User: The target is a DUF3006 domain-containing protein from Eubacteriales, possibly a single domain of it: MQKTYTVIEIYEADFGCEERPEGQETMVGIRLKAEDGEEIHRQEADAELYAQNINEGDKVIFIEGRIEKQC

The starting nanobody, numbered sequentially along its chain, is: QVQLVESGGGLVQAGGSLRLSCAASGRTSSIYNMGWFRQAPGKEREFVAAIILSGGSTYYADSVKGRFTISRDNAKNTVYLQMNSLKPEDTAVYYCAADRYYMLGSTNEDLYAYWGQGTQVTVSS

The two are predicted to dock like this:
Amino acid sequence: MQKTYTVIEIYEADFGCEERPEGQETMVGIRLKAEDGEEIHRQEADAELYAQNINEGDKVIFIEGRIEKQC
Amino acid sequence: QVQLVESGGGLVQAGGSLRLSCAASGRTSSIYNMGWFRQAPGKEREFVAAIILSGGSTYYADSVKGRFTISRDNAKNTVYLQMNSLKPEDTAVYYCAADRYYMLGSTNEDLYAYWGQGTQVTVSS
Repeated sequence: MQKTYTVIEIYEADFGCEERPEGQETMVGIRLKAEDGEEIHRQEADAELYAQNINEGDKVIFIEGRIEKQC
Repeated sequence: QVQLVESGGGLVQAGGSLRLSCAASGRTSSIYNMGWFRQAPGKEREFVAAIILSGGSTYYADSVKGRFTISRDNAKNTVYLQMNSLKPEDTAVYYCAADRYYMLGSTNEDLYAYWGQGTQVTVSS
């Protein structure tokens, strides 16, 4: 059974001043918190969050590195 | 799109050392995190160590701190696990894992997209 995280914050990621290579997706940062207190900062593709309608407060899991929205 | 191949496993006496290697090939420019997990017979796979490639930060499970060191050779797209002072309880299949996204703070295997086939480490008493 996959561990469930709550999306605490979605933010413009501070990746420094590096220029993005052509063809790379726009990335955002998310801060996630599990019930056991584990806290994660991770990049996610902005388009993936929009496609699944993932917003702050939502619950998510991960499957083989892919974020999935829970209800 | 990314392939990971572990090597360096084998049989070793307690107190000995081994160095595992994980070579990445394919679209390796998109990998931001690499790490090691292990699975002993009859147990769930557990986190061992990880390295964040953009800053070089490392993380270790409590059971291996001070004995194991994770490192990377950027030129070879290879990550190493130096295992010293080995104990029989370190016996397991060791898996290399990698992910395309920067992440900080997680030991959860479900966050890793790419996995190697594993290499057996056996520590005899």

Where does it sit?

Model: Its CDR3 lies along the target's E38–A45 strand. Nanobody Y102 and L104 pair backbones with target Q43 and H41, while D99 forms a salt bridge with target R42. Further along, nanobody D110 and L111 rest against target F62. All structures and binding changes here are computed, not measured, and reflect how a model rates each variant's interface against the reference, the best design so far.

User: What does A113→N in CDR3 do?

Model: Predicted binding is greatly reduced, and the model cannot place the nanobody reliably. Alanine only grazes target E64 and G65, so lost contacts do not explain the drop.

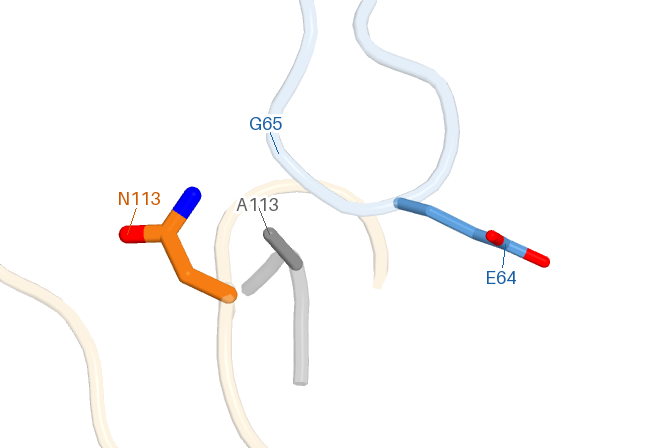
A113→N near target E64 and G65, with the old side chain gray, the new one orange and target residues blue. Here and below, any dashes link polar atoms that lie close in one sampled model; a bond that most other predictions lack is treated as absent in the text.

User: And D99→S with L111→F?

Model: This variant ranks far lower, with no dependable pose. Serine cannot keep the salt bridge to target R42, and phenylalanine may crowd leucine's place between target R42 and F62. Either could be responsible.

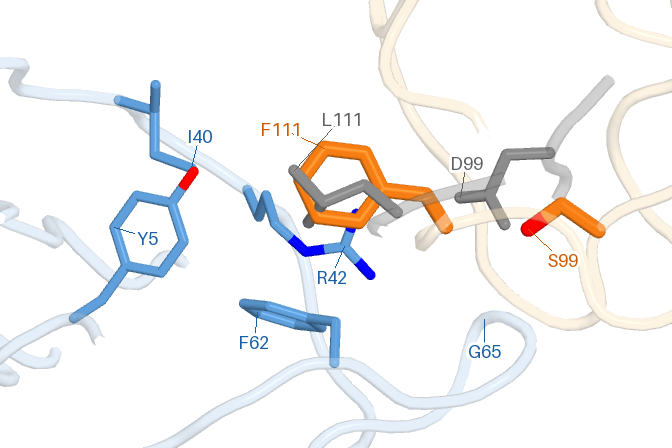
D99→S and L111→F with target I40, R42 and F62.

User: What about S106→G with D110→S?

Model: The modelled interaction gets stronger, making this the reference. Glycine gives up a hydrogen bond to target E38, while S110 keeps its backbone pairing with target E64 and G65 and adds a bond to F62's backbone. Nanobody M103 and L111 now touch target I40, although L111 stops packing against R42 and N108 loses its bond to target Y5.

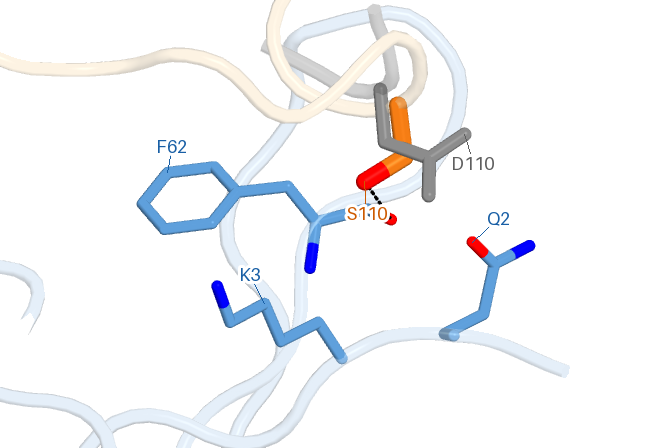
D110→S beside target Q2, K3 and F62.

User: How do Y101→L and M103→A fare?

Model: They come out far behind in the prediction, with the placement uncertain. The tyrosine covers target M27, R42 and Q43, and the methionine I40 and R42. Shrinking both probably removes too much packing.

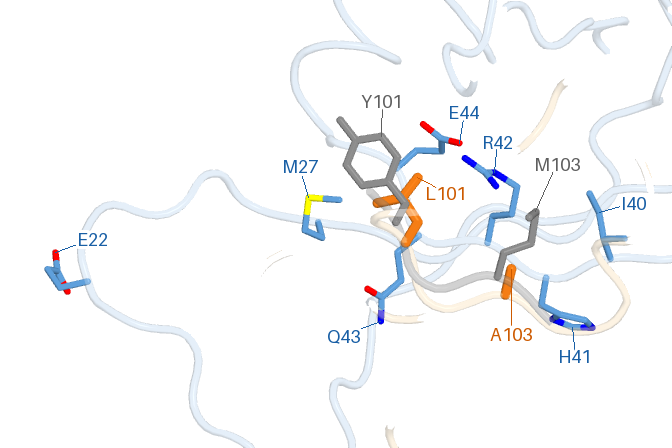
Y101→L and M103→A with target M27, I40, R42 and Q43.

User: And S54→E in CDR2 with Y101→F?

Model: Predicted binding is essentially unchanged, so the reference stays. Position 54 makes no lasting contact either way. Phenylalanine keeps tyrosine's partners and also touches target E44, suggesting the hydroxyl is dispensable.

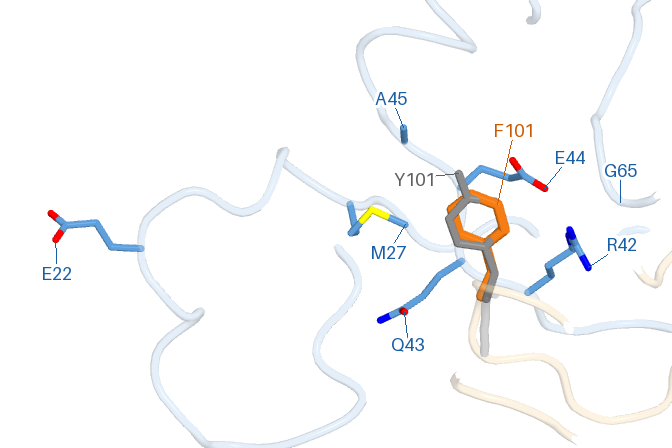
Y101→F against target M27, R42, Q43 and E44.

User: What happens with G106→L and Y112→N?

Model: The modelled interaction gets much weaker, and no clear pose emerges. Glycine only brushes target E38 and I40, and tyrosine E64 and G65. Leucine might not fit, or tyrosine might support the loop; these light contacts cannot tell us.

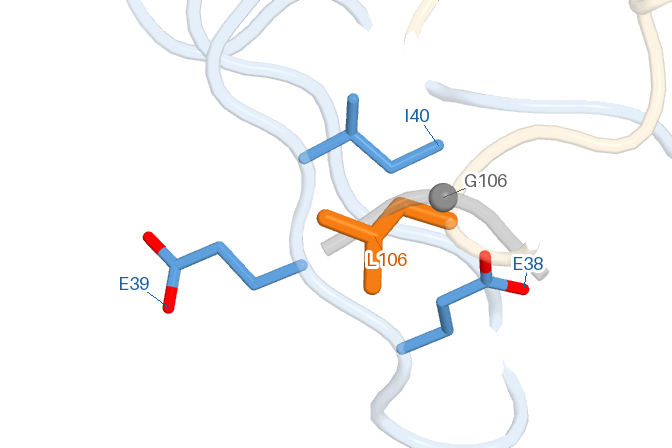
G106→L laid onto the reference pose, near target E38, E39 and I40.

User: And G106→S with S110→E?

Model: The pair is predicted to impair binding severely, leaving the pose unresolved. The starting design accommodates S106, so suspicion falls on glutamate, perhaps poorly suited beside target F62 and acidic E64, though it is not tested alone.

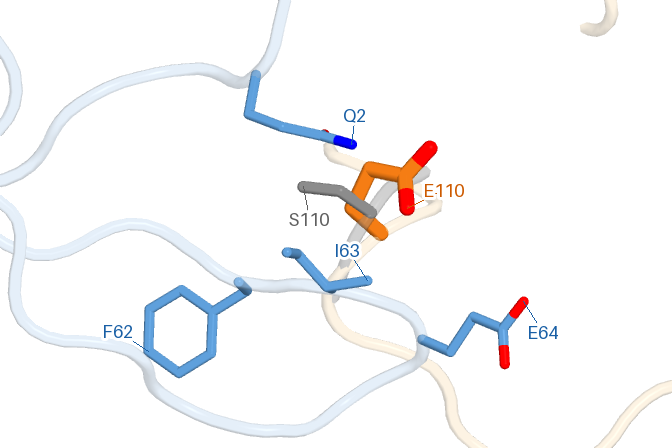
S110→E near target F62, I63 and E64.

User: What about Y32→D in CDR1 with N108→R?

Model: It ranks far lower and cannot be positioned with confidence. The tyrosine lies against target R20 and bonds to its backbone, a reach aspartate probably lacks. N108 touches target K3, which could repel arginine.

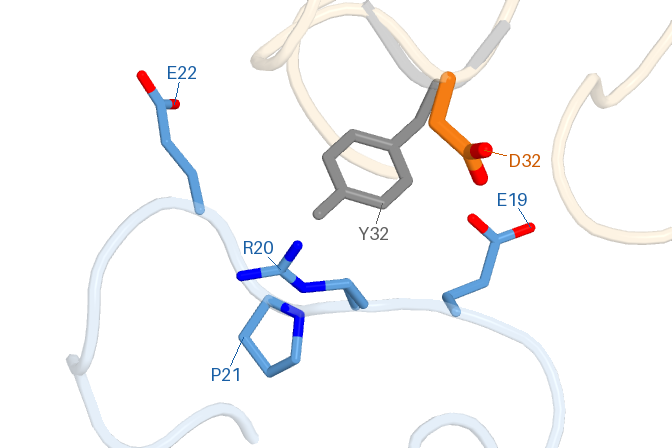
Y32→D laid onto the reference pose, near target E19, R20 and P21.

User: How about S110→G and L111→G?

Model: Predicted binding falls sharply, with no settled pose. Removing both side chains takes away their packing on target F62 and I40, and adjacent glycines may loosen the backbone that pairs with E64 and G65.

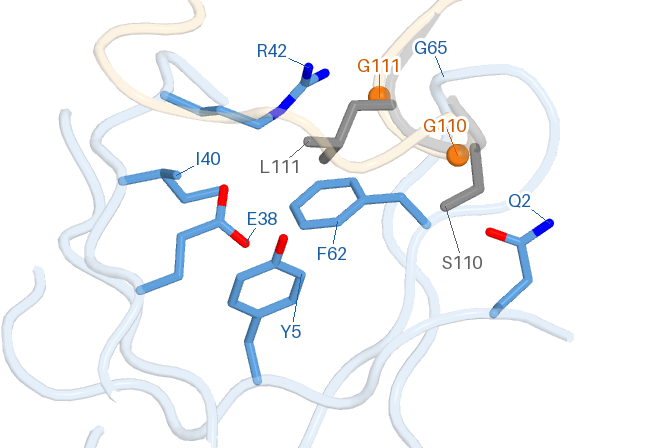
S110→G and L111→G with target I40, F62 and G65.

User: And S110→Y with A113→L?

Model: It ranks about level and is not carried forward. Tyrosine reaches target M1 and Q2 but loses the hydrogen bonds to F62 and E64. Leucine leans on target E64, and the nanobody's own E44 meets target M1. Gains and losses may cancel.

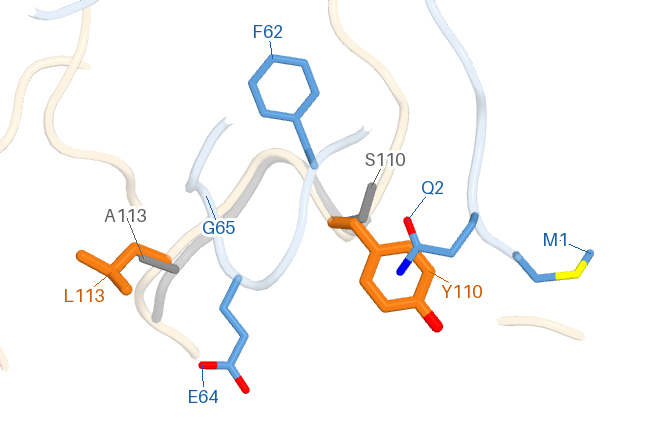
S110→Y and A113→L with target M1, Q2, F62 and E64.

User: What do S110→P and L111→Y do?

Model: The variant falls far behind in the prediction, without a trustworthy pose. Proline lacks the amide hydrogen, which could disrupt pairing with target E64 and G65. Tyrosine may be too bulky for leucine's place between target I40 and F62.

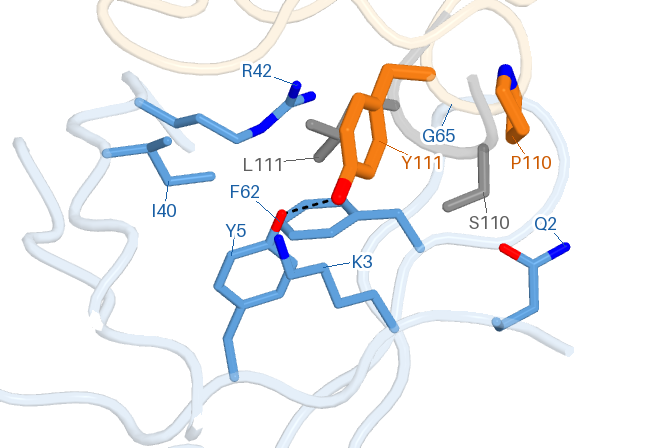
S110→P and L111→Y with target I40, F62 and G65.

User: And M103→E with L104→F?

Model: The modelled interaction weakens greatly, and the placement is doubtful. Glutamate puts a charge where methionine meets hydrophobic target I40, a cost that nearby R42 may not repay. L104 holds target H41 through its backbone, so phenylalanine's effect is unclear.

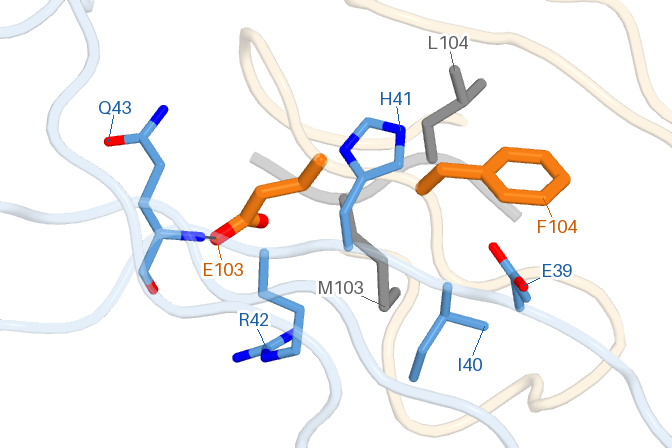
M103→E and L104→F along target I40, H41 and R42.

User: What about Y101→I with T107→A?

Model: Predicted binding is reduced. Isoleucine keeps target R42 and Q43 but no longer reaches M27. Alanine retains the backbone bond to target E38 but loses threonine's side-chain bond, and nanobody M103 slips off target I40.

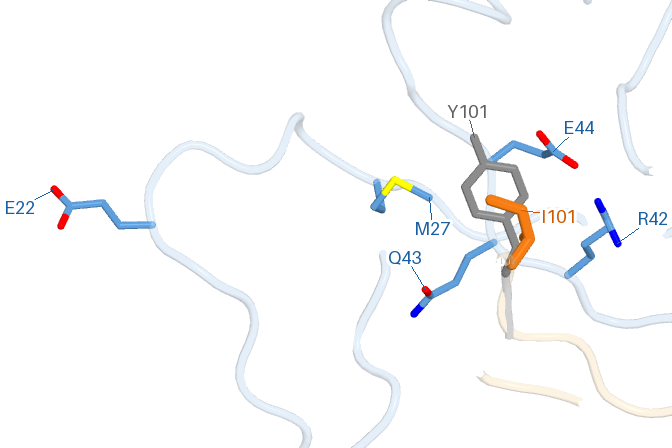
Y101→I near target M27, R42 and Q43.

User: And L104→F with S110→E?

Model: This ranks much lower, and the model finds no convincing arrangement. The original residues pair backbones with target H41 and with E64 and G65, respectively. Both substitutions also appear in earlier steep drops, but never alone, so neither can be singled out.

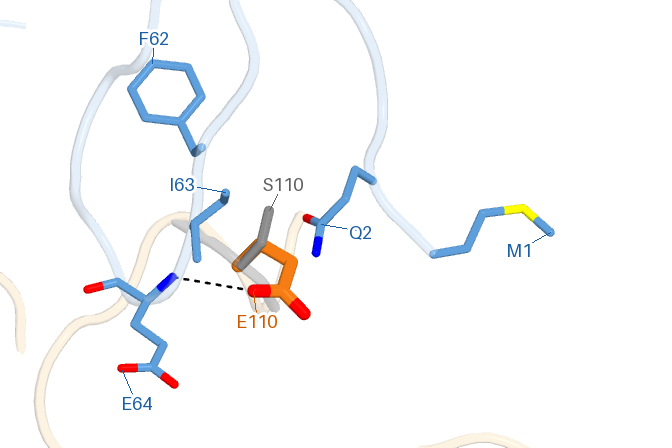
S110→E with target Q2, F62 and E64.

User: What does S110→D do alone?

Model: Predicted binding is improved, and this becomes the reference. Aspartate drops serine's bond to target F62 but keeps the packing and backbone pairing, and nanobody N108 regains its bond to target Y5. Only S106→G now differs from the start, so glycine evidently drives the earlier gain, perhaps by letting the loop settle against target I40.

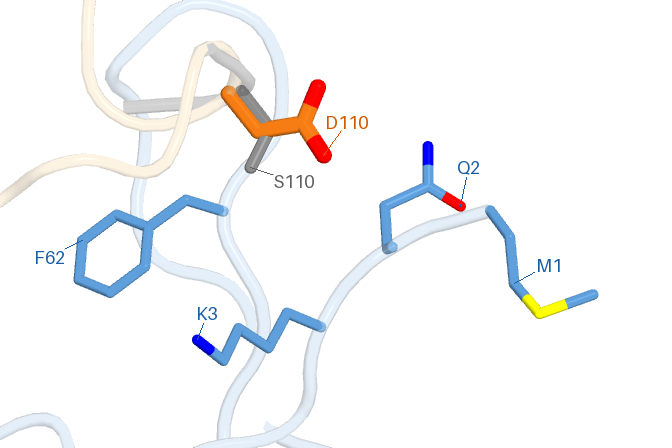
S110→D beside target Q2, K3 and F62.

User: How about Y101→R with T107→R?

Model: The pair comes out ahead in the prediction and is carried forward. R101 gives up target Q43 but still lies against M27 and R42, and forms a salt bridge with target E44. R107 keeps only the backbone bond to target E38, while nanobody L111 again packs against R42. The salt bridge is a plausible cause, though neither arginine is tested separately.

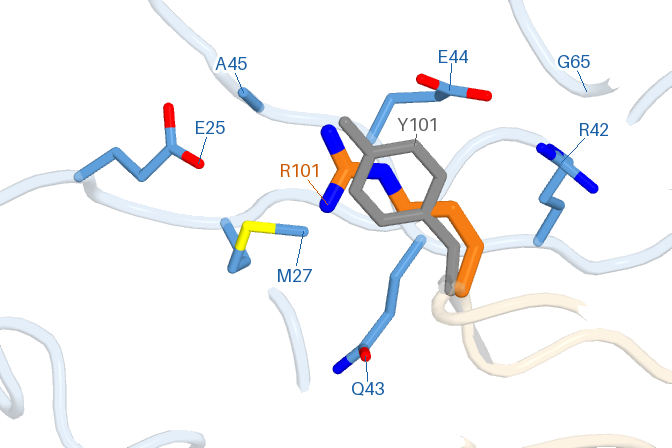
Y101→R with target M27, R42 and E44.

User: And Y102→F with G106→A?

Model: The modelled interaction gets weaker. Phenylalanine keeps the pairing with target Q43 and adds contact with F15, but alanine loses glycine's light touch on target E38 and I40. Nanobody R101 also sits close to the like charge of target R42, which may contribute.

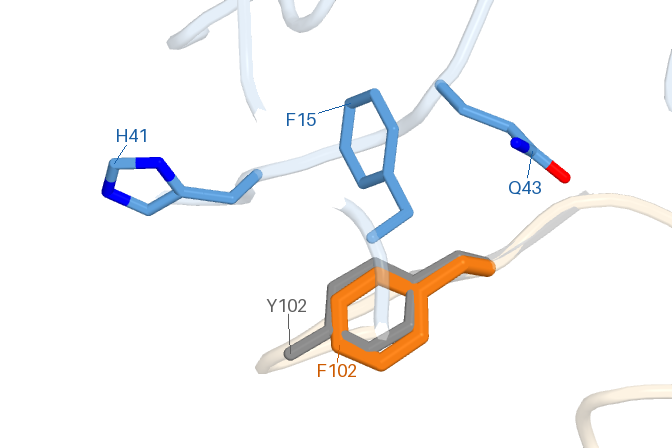
Y102→F near target F15, H41 and Q43.

User: What about L104→I with N108→P?

Model: Predicted binding drops steeply, and the pose becomes uncertain. Proline cannot make asparagine's hydrogen bond to target Y5 and may distort the loop. Branching in isoleucine could also disturb the pairing with target H41.

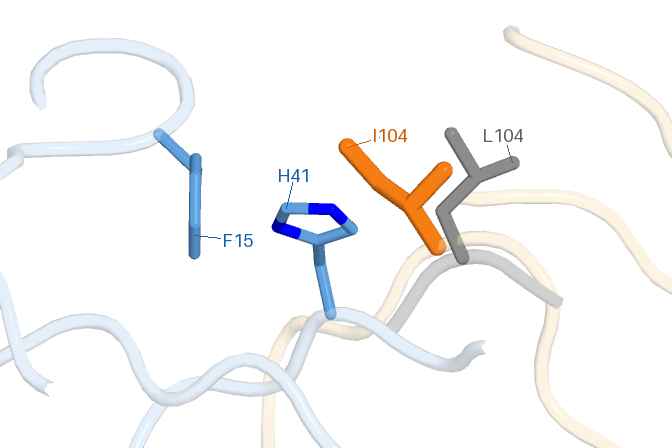
L104→I near target F15 and H41.

User: Which design is best overall?

Model: The one carrying Y101→R, S106→G and T107→R. It ranks far above the start, with a moderately confident predicted interface. Its sequence is: QVQLVESGGGLVQAGGSLRLSCAASGRTSSIYNMGWFRQAPGKEREFVAAIILSGGSTYYADSVKGRFTISRDNAKNTVYLQMNSLKPEDTAVYYCAADRRYMLGGRNEDLYAYWGQGTQVTVSS

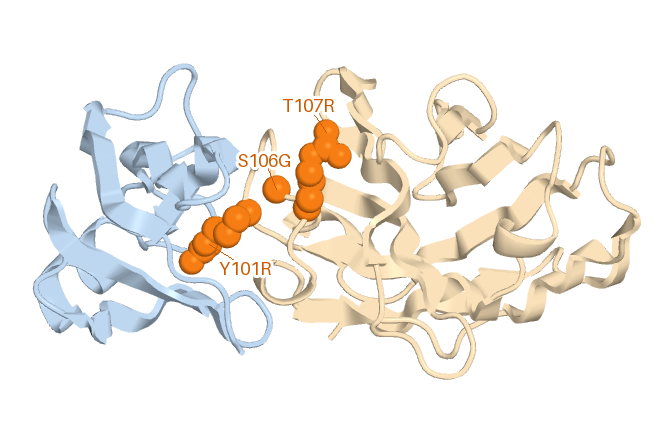
The final complex, target pale blue and nanobody pale orange, with side chains changed from the start as orange spheres.

User: What does this target want from a binder?

Model: The predictions favor a CDR3 whose backbone pairs with target H41 and Q43 through positions 104 and 102, and with E64 and G65 through 110. Around that, they favor nanobody D99 facing target R42, hydrophobic M103 and L111 over target I40, R42 and F62, and N108 bonding to target Y5. Position 101 suits a side chain that reaches target M27, either aromatic or, alongside R107, an arginine that also meets E44. Glycine is preferred at 106, and aspartate over serine at 110.

They disfavor asparagine at 113. With less certainty, because these substitutions come in pairs, they also disfavor shortening 101 or 103, aromatics or glycine at 111, glutamate at 103 or 110, proline at 108 or 110, and replacing L104.